The target was a polyketide cyclase/dehydrase from Actinomycetes, possibly a single domain of the full protein. Its binding site combined a leucine-rich helical surface with neighbouring loops of mixed polar and nonpolar character. The starting design was a 68-residue minibinder that met this site with two helices.

Target sequence: MPVITTSVTTDLAPADVLRILTDFGPGRAEAFPNVDQSTLIVHEVGDTWADVTEGNKLGWERERYEWDAQAGTITAVTTDSNLWAAGSRWDYRLTPAGTGTEVQVRLERHAKGLLGHLVGAMIPLLGERTVRSGITRALSAH

Starting binder sequence: MSPEDRRRYRIAYRRLRAAYRALRRLARALRRRGHLRAYAAALREVREAREFLRDFKDYFFGDEELDD

A model of the two together, with the target as the first chain:
Amino acid sequence: MPVITTSVTTDLAPADVLRILTDFGPGRAEAFPNVDQSTLIVHEVGDTWADVTEGNKLGWERERYEWDAQAGTITAVTTDSNLWAAGSRWDYRLTPAGTGTEVQVRLERHAKGLLGHLVGAMIPLLGERTVRSGITRALSAH
Amino acid sequence: MSPEDRRRYRIAYRRLRAAYRALRRLARALRRRGHLRAYAAALREVREAREFLRDFKDYFFGDEELDD
Repeated sequence: MPVITTSVTTDLAPADVLRILTDFGPGRAEAFPNVDQSTLIVHEVGDTWADVTEGNKLGWERERYEWDAQAGTITAVTTDSNLWAAGSRWDYRLTPAGTGTEVQVRLERHAKGLLGHLVGAMIPLLGERTVRSGITRALSAH
Repeated sequence: MSPEDRRRYRIAYRRLRAAYRALRRLARALRRRGHLRAYAAALREVREAREFLRDFKDYFFGDEELDD
């Protein structure tokens, strides 16, 4: 079962990082390299939660996002996907680093079907770099 | 895409292609042996893997020739 744990540091303040990572508006697909506009569906959004489908042709997932600005946490739990079983999840922890932020990311994938297992086997080769790159680009595009 | 990322995705592509080819061989063996329910299931997986492999190539490499 692949788990990716990594972190990035940014000059953005924690509140700005939270806003960017939880912004499901039209610009999200442009900001996040793994999110295609044609795949992005916002089913419902609340003050501290969202139900969205996002990704691309290679892999899409529907997720329940929840975030807590006081705690500096964001979770996105998969409820449906072509590759990942329900209960797969993203966990973010935002802690101050000077005037900026350290963004800790934990990604847990539970493979679904043959294709999910094949893709999951590639995670040791690709996973951390892909996650770091995606987060770094999204935070740079703000 | 950095040169290192490109090398890693090329390795991933080759591994996925090998898995796809192995699945095709399994499907053919199942058909020859008359295991028709298993063959049908394998064939669905073969088609899905083939489409994924094509999309993977297009997404990361575009028109670049990769060793088939």

All structures and binding effects described here were computed, and none was measured. Each variant carried one mutation in the binder and was compared with the template, meaning the best design up to that point.

The first variant carried F56Y in helix 2, where the phenylalanine only grazed target L58. Once this mutation was made, the binder was predicted to grip the target about as tightly as the template, which was retained. The tyrosine rested more fully against L58, but the added contact apparently counted for little.

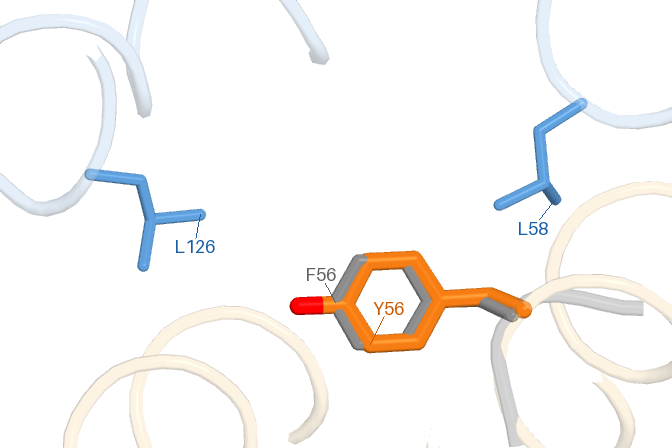
F56Y beside target L58 and L126, with the old side chain in gray, the new one in orange and target residues in blue. The close-ups each come from a single predicted structure, whose polar contacts are dashed; the discussion ignores those that don't recur across predictions.

F52K replaced a helix 2 phenylalanine that lay against target L58, L115 and V119. After this mutation, the modelled binder held on far more loosely than the template, and the variant was discarded. No reliable bound arrangement emerged, so the lysine's contacts could not be described. A likely cause was the exchange of a broad ring for a charged side chain that would be costly to bury among nonpolar residues.

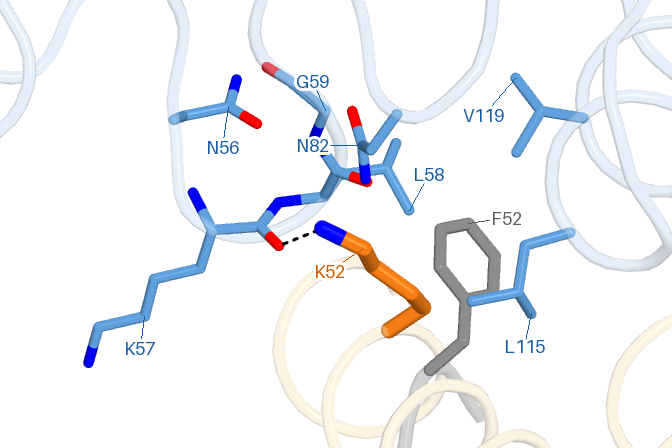
F52K with surrounding target residues, including L58, L115 and V119.

In helix 1, A12M lengthened a side chain that touched target M122. Given this mutation, binding was expected to be essentially unaltered, and alanine was kept. The methionine reached both M122 and L126, and binder F56 gained contact with target L58, while binder Y9 lost its hydrogen bond to target T130. These changes may have offset one another, or each may have been minor.

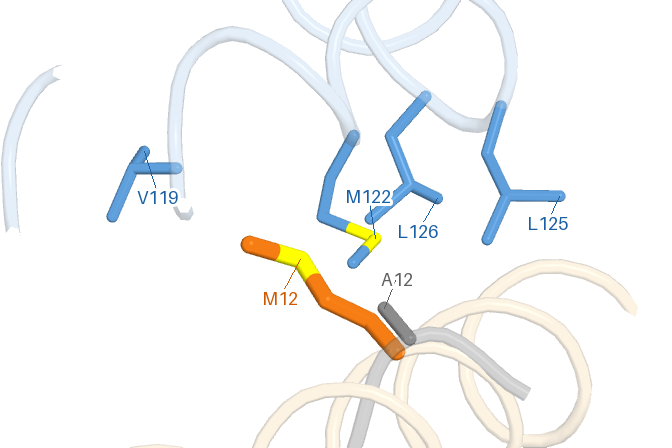
A12M with target V119, M122, L125 and L126.

Y59N altered a helix 2 tyrosine that leaned on target loop residues N56 and L58. The prediction, in short, was no likely change in binding, so the template stood. Asparagine kept the contact with L58 and gave up the one with N56, suggesting that the full reach of the ring was dispensable.

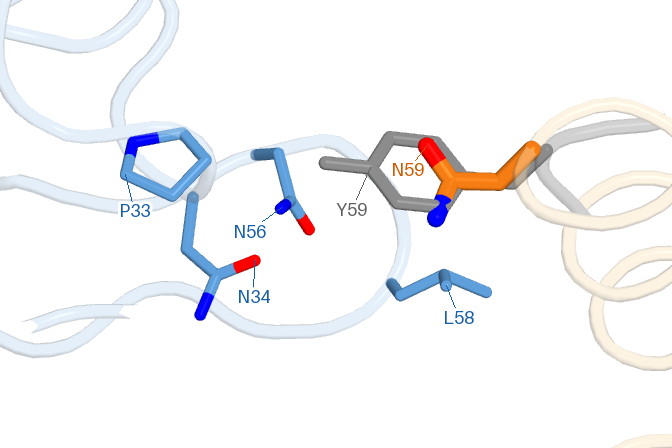
Y59N near target P33, N34, N56 and L58.

F52Y added a hydroxyl to the helix 2 ring seated among target L58, L115 and V119. The predicted outcome was a gain of affinity, and this variant became the template. Tyrosine preserved those contacts, reached target L83 and formed a hydrogen bond to the backbone of L58. It probably suited this junction of helix and loop because it could satisfy a polar backbone group while still covering the nonpolar side chains with a ring, which lysine had lacked.

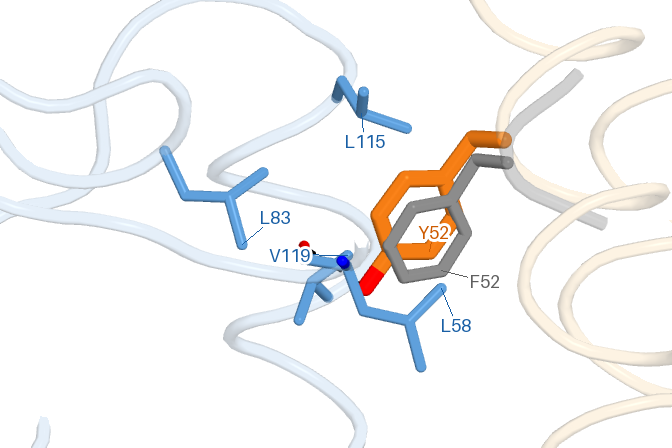
F52Y among target L58, L83, L115 and V119.

D63T changed an aspartate in the loop after helix 2 that had no persistent contact with the target. With the mutation in place, the computed grip was about as tight as the template's, and the change was not adopted. Threonine likewise found no partner, which probably explained why removing the charge mattered little.

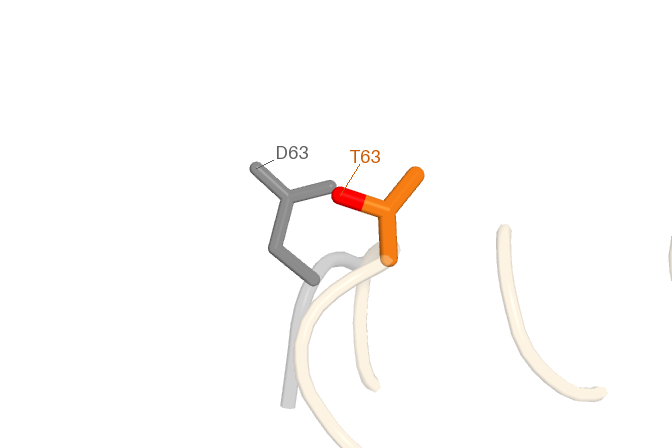
D63T, with no target residue close enough to be drawn.

A19G removed a helix 1 methyl group that touched target L118. Afterwards, the binder was predicted to hold on about as tightly as the template, and alanine remained. Glycine scarcely reached L118, while binder L16 picked up a contact with target V119. Although glycine generally destabilizes helices, any cost here appeared small or was balanced by the neighbouring contact.

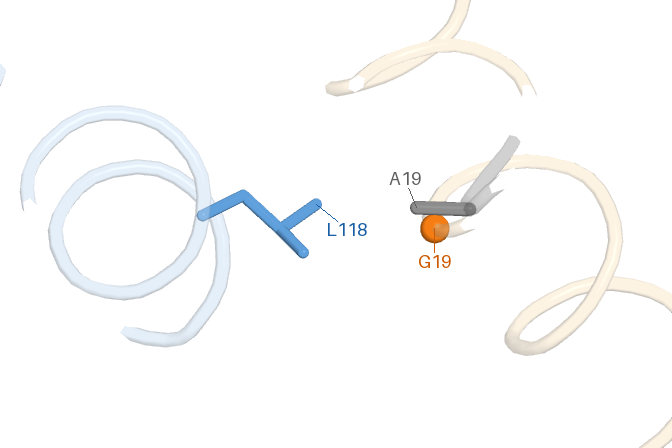
A19G opposite target L118.

F60Y modified a helix 2 ring that rested on target L58. Given this substitution, the expected binding was much the same, and the template was unchanged. Tyrosine maintained the contact but, unlike binder Y52, gained no hydrogen bond to the target, so its hydroxyl seemed to have nothing to add.

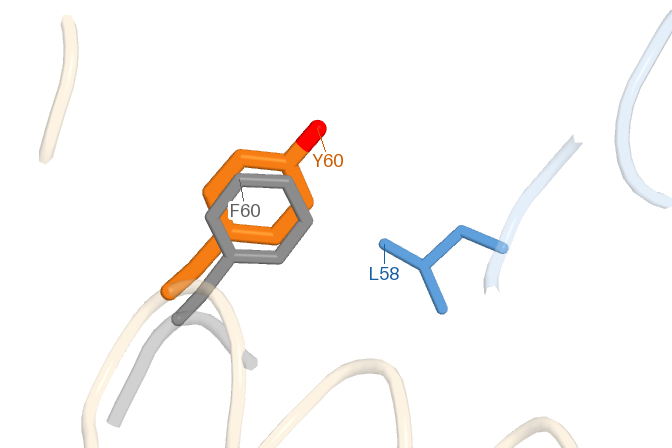
F60Y next to target L58.

Y9H replaced a helix 1 tyrosine that lay against target L126 and formed a hydrogen bond with target T130. In brief, the prediction was better binding, and the mutation joined F52Y in the template. Histidine stayed against L126 but lost the hydrogen bond, so the contacts did not explain the gain. The smaller ring may simply have been easier to accommodate.

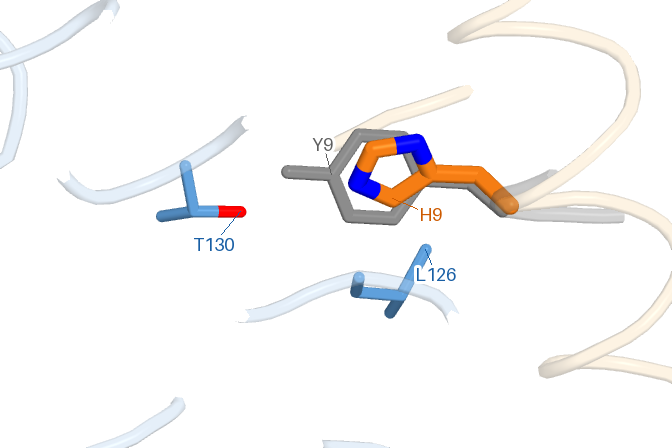
Y9H with target L126 and T130.

D55N neutralized a helix 2 aspartate that touched target K57, although the salt bridge between them in the starting design was not evident in this template. No appreciable change in affinity was predicted, and aspartate was retained. Asparagine still lay against K57, suggesting that the negative charge was not essential. Binder Y52 also lost its hydrogen bond to the target L58 backbone, which cast doubt on that bond as the sole source of the tyrosine's advantage.

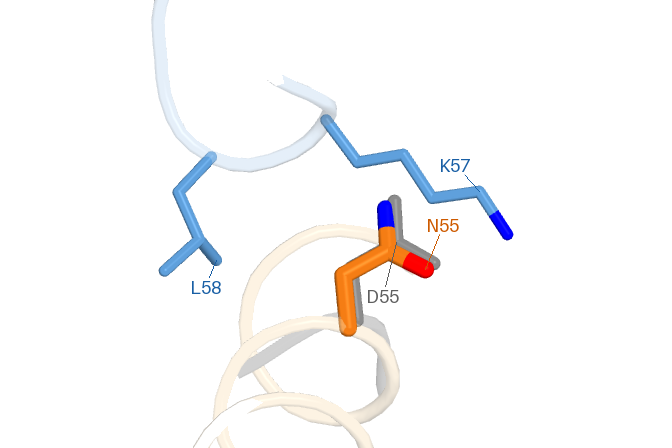
D55N beside target K57 and L58.

Y59L returned to the helix 2 tyrosine that contacted target N56 and L58 and, in this template, donated a hydrogen bond to the backbone of target P33. Once leucine was introduced, the modelled binder gripped about as tightly as the template, and the mutation was set aside. Leucine touched only L58, binder F56 gained contact with target L126, and binder Y52 again lost its hydrogen bond. Aromatic, polar and aliphatic residues had thus all reached L58 from position 59 with similar results, implying a tolerant position.

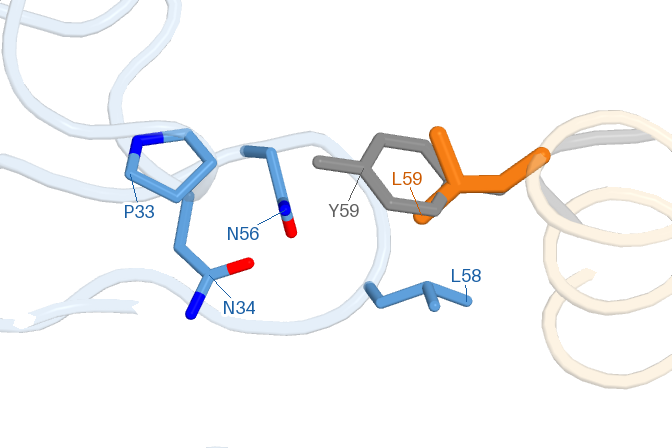
Y59L with target P33, N34, N56 and L58.

Y52K exchanged the helix 2 tyrosine that contacted target L58, L115 and V119 and was hydrogen-bonded to the L58 backbone. After the exchange, the predicted hold was far looser than the template's, so tyrosine stayed. As with F52K, the binder could not be placed on the target with confidence. Lysine can also donate hydrogen bonds, so the result pointed to the loss of the ring or the burial of charge as the problem.

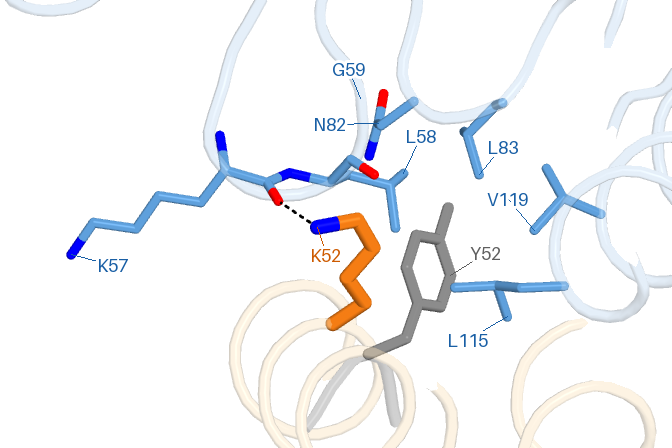
Y52K and nearby target residues, including L58, L83, L115 and V119.

Near the start of helix 1, E4N shortened and neutralized a glutamate that lay alongside target R129. Given this mutation, binding was expected to be diminished, and the variant was rejected. Asparagine made no lasting contact with the target. Glutamate probably offered both the length to reach the arginine and a favourable opposite charge, although no salt bridge was seen and this variant could not separate the two effects.

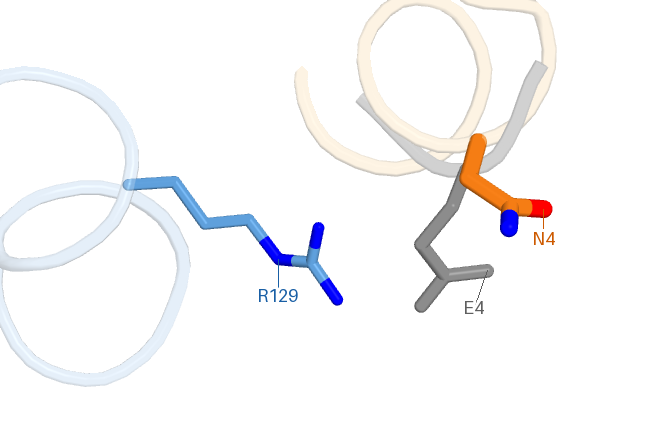
E4N near target R129.

A49V enlarged a helix 2 alanine that had no stable contact with the target. Put briefly, better binding was predicted, and the mutation entered the template alongside F52Y and Y9H. Valine reached target L118, which binder L16 and A19 also contacted from helix 1. Its additional methyl groups probably filled unused space, letting both helices cover the same leucine.

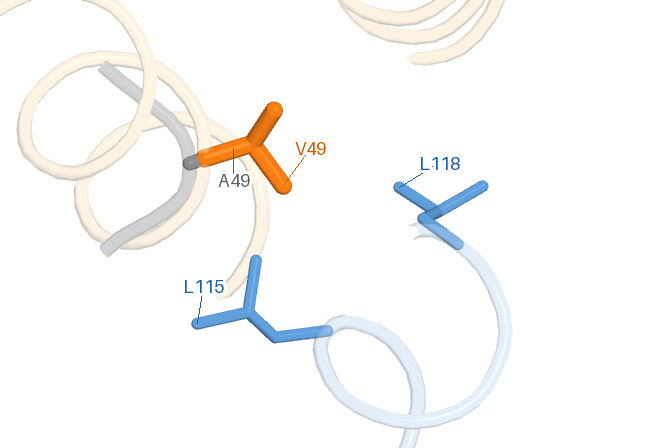
A49V with target L115 and L118.

E65P affected a glutamate in the binder's C-terminal loop that made no sustained contact with the target. The predicted outcome was essentially unchanged affinity, and glutamate was kept. Proline did not engage the target either, suggesting that neither charge nor backbone rigidity at this position had much bearing on the interface.

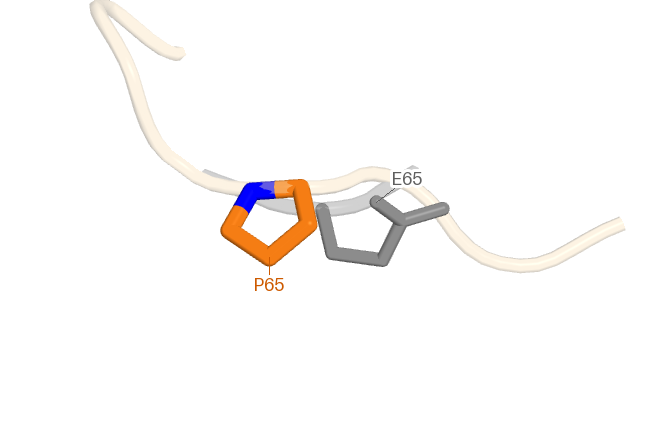
E65P, with no target residue near enough to appear.

F56Y was then tested in the updated template, where the helix 2 phenylalanine already sat against target L58. Once the hydroxyl was added, the binder was expected to grip about as tightly as the template, and the mutation was not carried forward. Tyrosine kept the L58 contact. Elsewhere, binder R8 gained contact with target L126 as binder A12 lost it, and binder Y59 lost its hydrogen bond to target P33. In both backgrounds, the two rings appeared interchangeable at position 56.

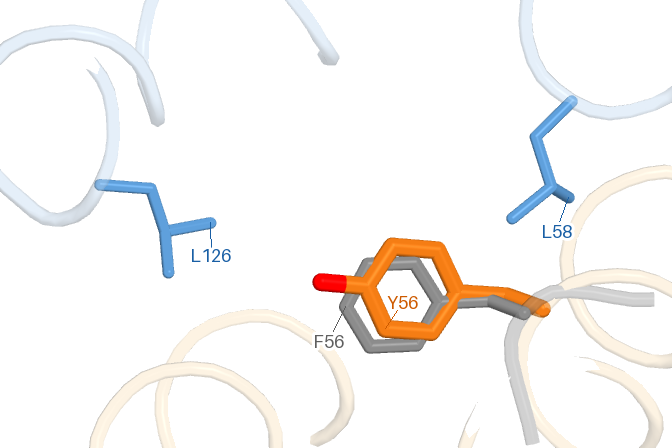
F56Y in the updated template, beside target L58 and L126.

The best design overall combined F52Y+Y9H+A49V. It was predicted to bind far better than the starting design, and its interface was modelled with confidence.

Final binder sequence: MSPEDRRRHRIAYRRLRAAYRALRRLARALRRRGHLRAYAAALREVREVREYLRDFKDYFFGDEELDD

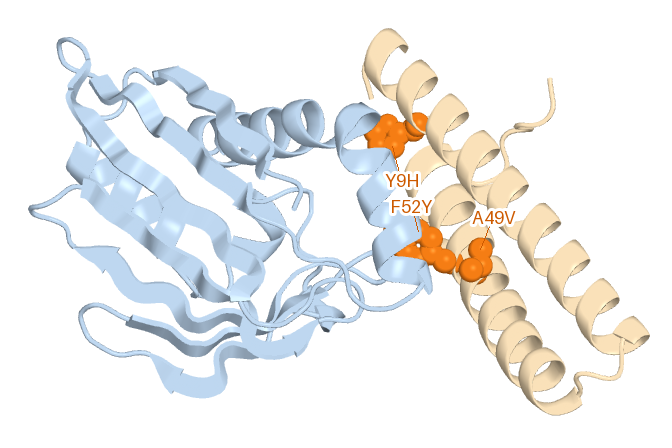
The whole final complex, with the target in pale blue, the binder in pale orange and the side chains changed by F52Y+Y9H+A49V as orange spheres.

Taken together, the predictions favoured a binder that covered the target's nonpolar helical surface and set an aromatic ring between that surface and target L58. Binder position 52 supplied this ring, with tyrosine preferred to phenylalanine. Valine was preferred to alanine at position 49, where it reached target L118, and histidine to tyrosine at position 9, beside target L126, for reasons that remained unclear. Near target R129, glutamate was favoured over asparagine at binder position 4, next to a salt bridge from binder D5. Binder R8, I11, R15, L16, L23, E45 and E48 extended the coverage across target L114, L115, L118, M122 and L125, but these residues, like D5, were never varied.

The changes to avoid, according to the predictions, were lysine at position 52 above all, and a shorter, neutral side chain at position 4. The substitutions tried at binder positions 12, 19, 55, 56, 59 and 60, and at loop positions 63 and 65, were tolerated without benefit. Individual hydrogen bonds were often lost at no computed cost, so the modelled interface appeared to depend more on well-fitted nonpolar contact, with acidic side chains placed beside the target's arginine.